# Nanobody swaps against a DNA methyltransferase-type domain

How do you cover a tryptophan that is surrounded by charged side chains? This site places an aromatic ring and a few aliphatic groups among glutamates, aspartates and arginines, so a binder has to shield nonpolar surface while compensating any polar group it strips of water.

The target is a methylated-DNA-[protein]-cysteine S-methyltransferase DNA binding domain-containing protein from Dermabacteraceae, and the sequence may represent just one domain. The binder is a 119-residue nanobody. All structures here are models, and effects on binding are predicted by scoring them, with nothing measured.

Target sequence: MRMDDLTVERVLRTVEAIPPGRVAGYGQIGAIAGAGPRLVGRIMREWGSSVPWWRVTSHVGTVAPPLRARAFERWADEEITVRPDGGGCRMREAGADLDALREAANAAWADLPAPAADA

Starting nanobody: QVQLQESGGGLVQAGGSLRLSCAASERSISITVMGWYRQAPGKEREFVATINSDGLANYADSVKGRFTISRDNAKNTVYLQMNSLKPEDTAVYYCAAYILERGVHRIYWGQGTQVTVSS

The predicted pose of the binder on its target:
């Protein structure tokens, strides 16, 4: 099976590396982990209950409606402010430092084979 | 190293039922998500279901209402109750687990168990 096991692990470990109080978008996580935003979303649906999924948003900080109640409880603990429309956060305020996140994710992957070959 | 062992596969007539089990080789490990994937000949591996340590389950649309995933955390064992089986459910079923090992999560896969549904 050419299941992208390494890609799944890179995505999950990237999400695990998002600091408390910060968020990252599906596309931002994908750019770090080597996956498109749709694949990141699929991975999060299948596996994401094990990682800080409440720190993952759309590119504009929106959380899907069914997840909002649970996510916003976690955001209160981490001091992430819900924007006035109630749909998510302001990425300008809560967005993770992407360079720092990339470095943390690379460190979290240190024991994984390099992704470059995909061969 | 942790190993996952599936059991319960076999041959069954359409409309029948099977119950798959998957046990981890060690009880002292932390498994945050367990689940099932399947692969039919000539097809890509397909998501079936996952369940986290709190019992929250997620299912592929093709199996909702027919399959039920459950887990016994004390035994590090996941189960898949498969009802109303159809010939298109024929596949090798693989157990998967997202396991915390030395502060880092890794995905482990079982060897697979054959399920064959005759018409």
């Amino acid at each position: 099976m050419r299941m992208d096991d390494l890609t799944v692990e890179r995505v999950l470990r990237t999400v695990e590396a998002i600091p408390p109080g910060r968020v990252a978008g599906y596309g931002q996580i994908g750019a770090i982990a080597g996956a498109g935003p749709r694949l990141v979303g699929r991975i999060m649906r299948e596996w994401g209950s094990s990682v800080p999924w409440w720190r993952v948003t759309s590119h504009v900080g929106t959380v899907a409606p069914p997840l909002r109640a649970r996510a916003f409880e976690r955001w209160a603990d981490e001091e992430i402010t819900v924007r006035p429309d109630g749909g998510g956060c302001r990425m300008r305020e809560a967005g993770a430092d992407l360079d720092a996140l990339r470095e943390a994710a690379n460190a979290a992957w240190a024991d994984l084979p390099a992704p470059a070959a995909d061969a | 190293q942790v190993q996952l062992q599936e059991s319960g596969g076999g041959l069954v007539q359409a409309g029948g039922s099977l119950r798959l089990s998957c046990a981890a080789s060690e009880r002292s490990i932390s498994i945050t998500v367990m689940g099932w994937y399947r692969q039919a000949p000539g097809k890509e591996r397909e998501f079936v279901a996952t369940i986290n340590s709190d019992g929250l389950a997620n299912y592929a649309d093709s199996v909702k209402g027919r399959f039920t995933i459950s887990r016994d955390n004390a035994k590090n064992t996941v189960y898949l109750q498969m009802n109303s089986l159809k010939p298109e459910d024929t596949a090798v079923y693989y157990c998967a687990a997202y396991i915390l090992e030395r502060g880092v999560h890794r995905i482990y896969w079982g060897q697979g168990t054959q399920v064959t549904v005759s018409s």

Numbering runs sequentially along each chain and follows no antibody scheme. Each variant is compared with the parent sequence, meaning the best design up to that point.

## A97F+V104M

Predicted affinity decreases sharply with A97F+V104M. In the parent sequence, both CDR3 residues are marginal to the interface: A97 grazes target W47, and V104 grazes target R13 and D111. The variant has no reliable docked structure, so its contacts cannot be read. Phenylalanine may be too bulky for the base of the loop, but the pair does not reveal which swap is responsible.

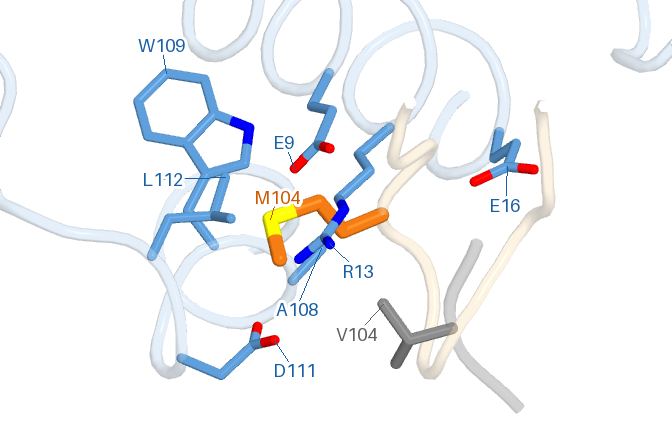
V104M laid onto the parent pose near target R13 and D111, with the old side chain gray, the new one orange and target residues blue. Dashes in these pictures mark polar contacts in a single prediction; the discussion ignores those that don't recur across predictions.

## T50Y

T50Y is predicted to be very harmful. Binder T50, in CDR2, hydrogen bonds to the backbone of target E46, and with tyrosine the complex cannot be placed with confidence. Both residues carry a hydroxyl, but tyrosine holds it much farther out, probably too far for a backbone partner already within threonine's reach.

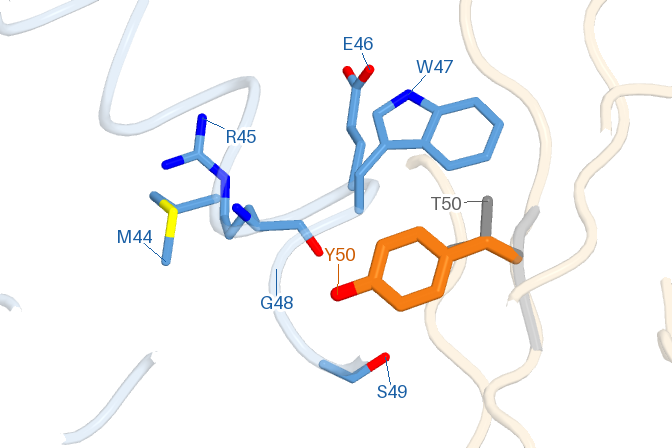
T50Y overlaid on the parent pose beside target R45, E46 and W47.

## V33Y

The V33Y variant is far inferior by the score. Binder V33, in CDR1, rests against target W47, while the tyrosine version yields no trustworthy binding mode. Aromatic rings can pair well with tryptophan when they have room, and this space may be too tight for one.

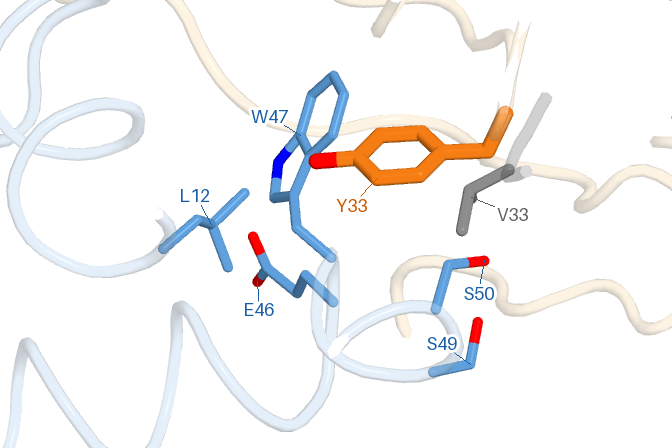
V33Y with target L12, E46, W47, S49 and S50.

## N58D

N58D brings a large decrease in predicted affinity. The CDR2 asparagine hydrogen bonds to the backbone of target R45, and the variant's placement is uncertain. Aspartate has nearly the same shape, but it lacks the amide's hydrogen bond donor and adds negative charge near target E46. Either difference could explain the result.

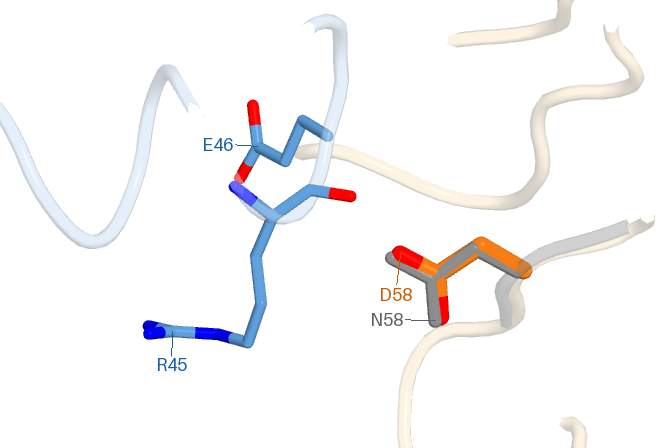
N58D superimposed on the parent pose next to target R45 and E46.

## L56K+N58F

Together, L56K+N58F are predicted to be strongly harmful. Binder L56, in CDR2, only brushes target R70, while N58 makes the backbone bond just described. No dependable complex emerges after the swaps. Lysine could repel the arginine, and the phenylalanine side chain cannot hydrogen bond, so both are plausible culprits. The starting design remains the parent sequence.

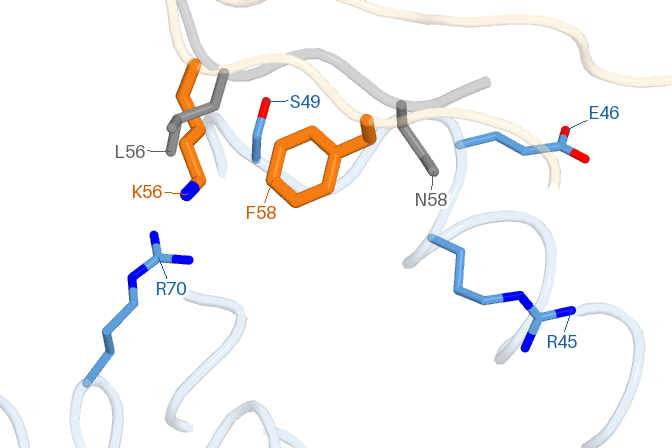
L56K+N58F with target R45, E46, S49 and R70.

## L56Y

Predicted affinity increases with L56Y. Where leucine hardly reaches target R70, tyrosine lies against it and forms a hydrogen bond to it. A flat ring is a good general partner for arginine's planar guanidinium group, which may be why this position accepts the larger residue. L56Y is carried forward.

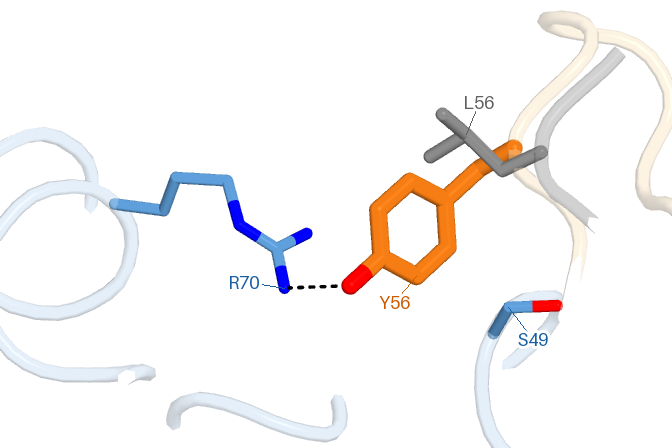
L56Y beside target S49 and R70.

## T32S

By the score, T32S is superior to the parent sequence. This CDR1 position makes only glancing contact with target S50, whether it holds threonine or serine. Elsewhere, binder N58 recovers the bond to the target R45 backbone seen in the starting model, and binder Y56 loses its packing against R70. These contacts offer no clear explanation for the gain. T32S joins L56Y in the parent sequence.

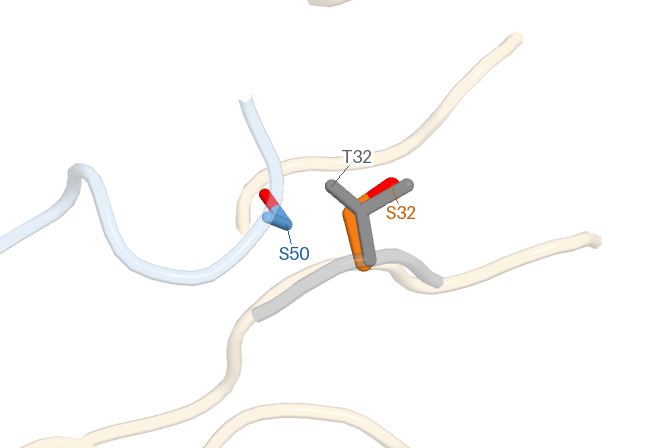
T32S next to target S50.

## Y56F+Y98R

Y56F+Y98R is predicted to be very helpful. In CDR3, Y98 lies against target L12 and W47. Arginine keeps that packing and adds salt bridges to target E9 and E16, although it also comes close to the like charge of target R13. It seems suited to this mixed surface, offering methylene groups to the nonpolar patch and a charged tip to the acids.

In CDR2, F56 settles against target R70, which Y56 only skims in the parent sequence. Binder Y37 gains packing with target E46, and binder I107 trades its contacts with E9 for packing with W47. Binder R106 also no longer sits close to target R13. The salt bridges are an appealing explanation, but this variant cannot divide the credit. Both swaps are carried forward.

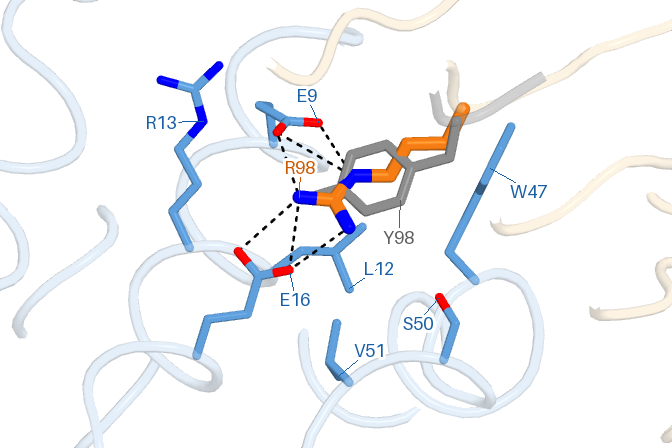
Y98R among target E9, L12, R13, E16 and W47.

## R98M

With R98M, predicted affinity decreases steeply. Methionine still covers target L12 and W47, but the salt bridges to E9 and E16 disappear. New contacts from binder S32, F56 and V104 to target S50, S49 and R13, respectively, do not compensate. Because the packing survives this single swap, it is good evidence that arginine's charged group matters in the model. R98 stays.

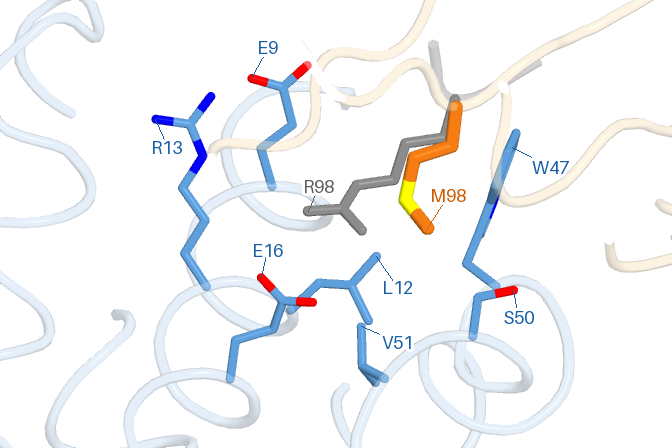
R98M with target E9, L12, E16 and W47.

## R98F+I107E

The R98F+I107E variant is greatly inferior by the score. In the parent sequence, R98 pairs with the target glutamates, while I107, also in CDR3, sits against target D5, V8 and W47. The variant cannot be docked convincingly. Removing a positive charge and adding a negative one beside an acidic helix probably creates an electrostatic mismatch, though the share of each swap is unknown.

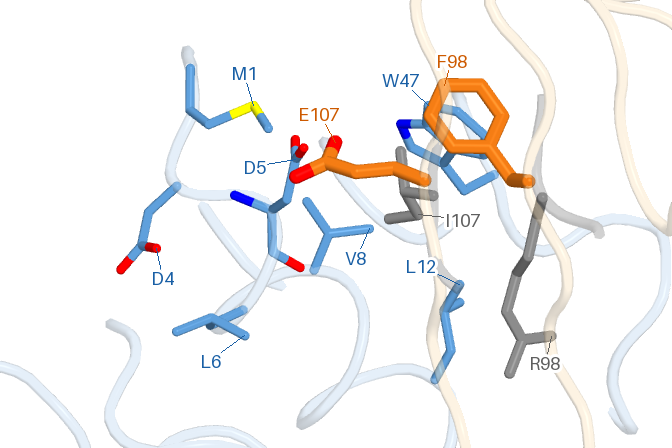
R98F+I107E laid onto the parent pose near target D5, V8, L12 and W47.

## N52S

N52S is predicted to be harmful. Binder N52, in CDR2, touches target S49 and hydrogen bonds to its backbone. Serine keeps the contact but loses the bond, presumably because it is too short. A new hydrogen bond between binder S32 and target S50 does not make up the difference.

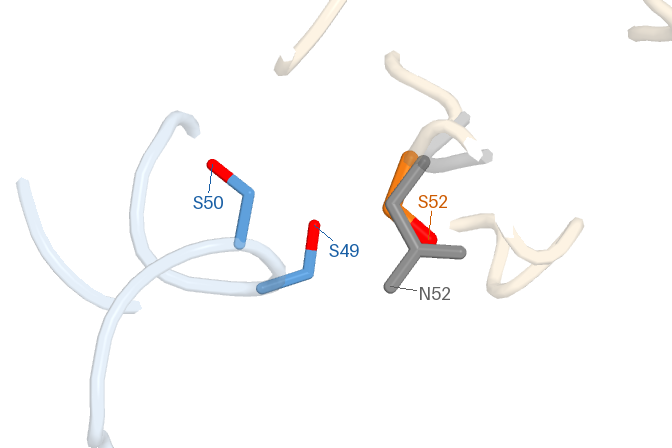
N52S beside target S49 and S50.

## S32T

Predicted affinity is essentially unchanged by S32T. Either residue just grazes target S50, and no other contacts change. This reverses a swap that looks helpful in the earlier background, so any preference for serine appears to depend on context or to be weakly determined. The parent sequence keeps S32.

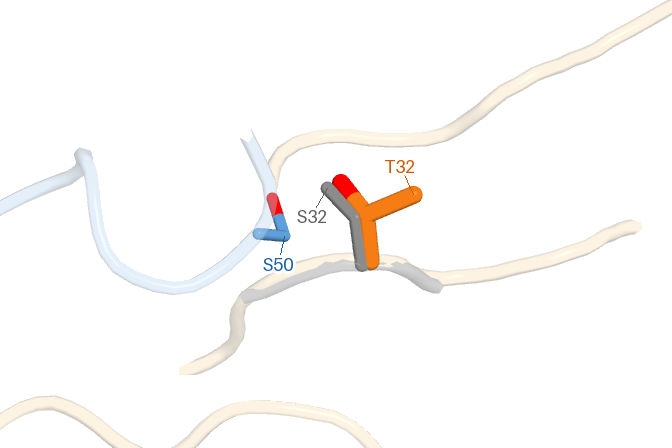
S32T next to target S50.

## V33S+V104N

V33S+V104N is inferior by the score. Binder S33 still meets target W47 and adds a hydrogen bond to S50, while N104 stays at the fringe near target D111. Binder N52 and H105 gain packing with target S50 and R13, respectively. However, binder R106 loses its salt bridge to D111, and I107 loses contact with target D5. Those losses, or the smaller nonpolar surface at position 33, may outweigh the additions. Neither swap is tested alone.

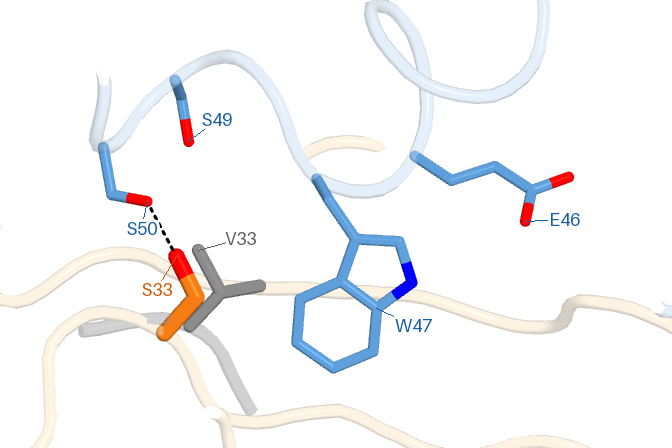
V33S with target E46, W47, S49 and S50.

## S32N+R98I

A large decrease in predicted affinity follows S32N+R98I. Binder N32 makes fuller contact with target S50, but I98 retains only W47, giving up target L12 and the salt bridges to E9 and E16. Among other rearrangements, binder N52 loses its bond to the S49 backbone and I107 leaves W47. The result agrees with R98M in pointing to the lost charge, although S32N may contribute.

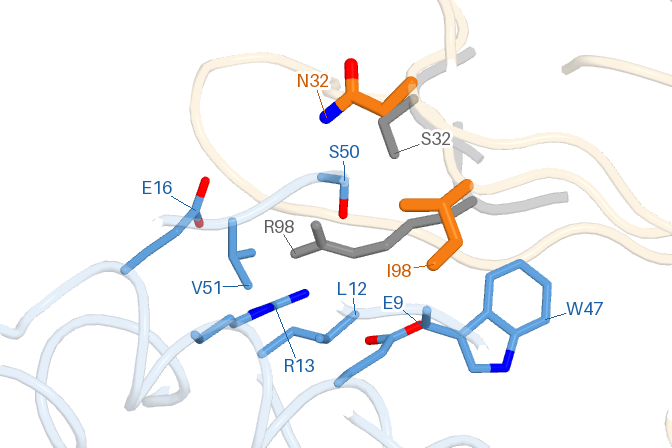
S32N+R98I with target E9, L12, E16, W47 and S50.

## N52Y+R106V

N52Y+R106V is predicted to be severely harmful. The swaps remove the amide that bonds to the target S49 backbone and the CDR3 arginine that pairs with target D111. The resulting complex is too uncertain to interpret. Crowding by tyrosine and loss of the salt bridge are both reasonable suspects.

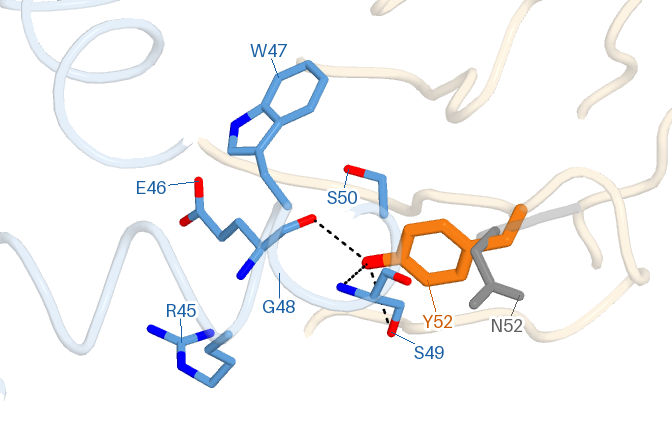
N52Y near target residues R45 through S50.

## S32I+R106S

By the score, S32I+R106S is far inferior. Binder I32 rests against target S50, while S106 has no persistent contact to replace the salt bridge with D111. Binder T50 also loses its packing with target E46. Other variants that give up the D111 bridge also fare poorly, which suggests it is useful, but each carries more than one swap.

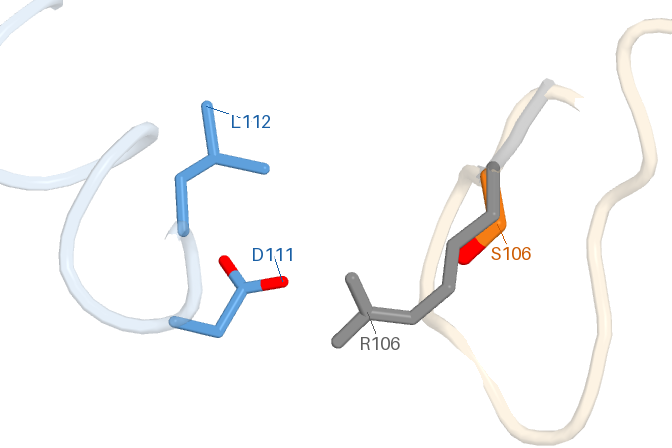
R106S beside target D111 and L112.

## I107T

Predicted affinity decreases greatly with I107T. Isoleucine spans target D5, V8 and W47, whereas threonine reaches only W47. Packing is also lost between binder W109 and target D5, binder T50 and target E46, and binder F56 and target R70, although binder V33 gains contact with S50. Threonine keeps the branched shape but is shorter and more polar, so this position seems to need nonpolar bulk.

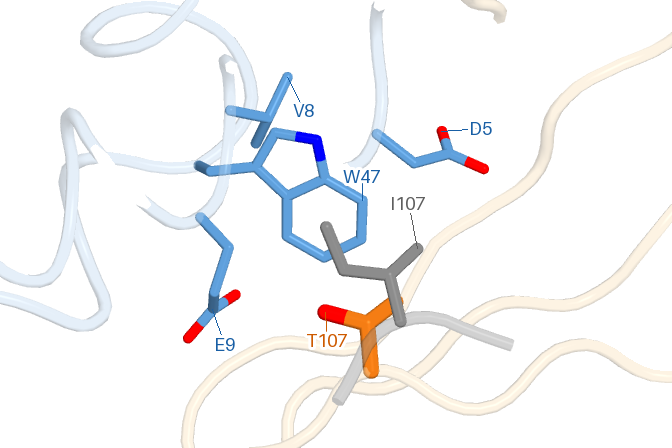
I107T with target D5, V8, E9 and W47.

## T32S+L56F+Y98R and what the target wants

The best design overall differs from the start by T32S+L56F+Y98R. It is far superior by the score, and its interface is modelled with confidence.

Final nanobody: QVQLQESGGGLVQAGGSLRLSCAASERSISISVMGWYRQAPGKEREFVATINSDGFANYADSVKGRFTISRDNAKNTVYLQMNSLKPEDTAVYYCAARILERGVHRIYWGQGTQVTVSS

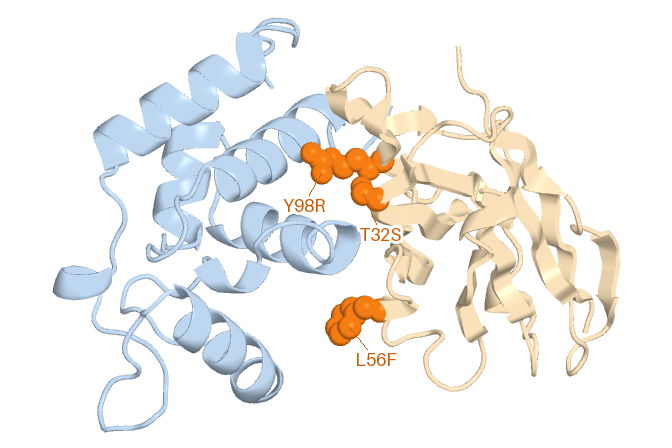
The whole final complex, with the target pale blue, the binder pale orange and side chains that differ from the start as orange spheres.

The predictions favor a close-fitting, largely nonpolar enclosure for target W47, built from binder V33, Y37, A96, I107 and the stem of R98. Valine is preferred to tyrosine at 33, and isoleucine to threonine at 107. The framework takes part too: binder Y37 hydrogen bonds to target E46 and W47, binder F47 covers E46, binder W109 engages target D5, and binder D61 pairs with target R45. No variant tests those framework positions.

Around that core, the models favor positive charge facing the target's acids. The clearest case is arginine at binder 98, reaching E9 and E16, with less direct support for arginine at 106 opposite D111. In CDR2, they favor the neutral polar side chains T50, N52 and N58 for bonding to the target backbone, plus an aromatic ring at 56 against target R70. Binder position 32 accepts serine or threonine in the final background.

The predictions argue against large rings at binder 33 and 50, purely nonpolar replacements for R98, a small polar residue at 107, and shortening N52 or making N58 acidic.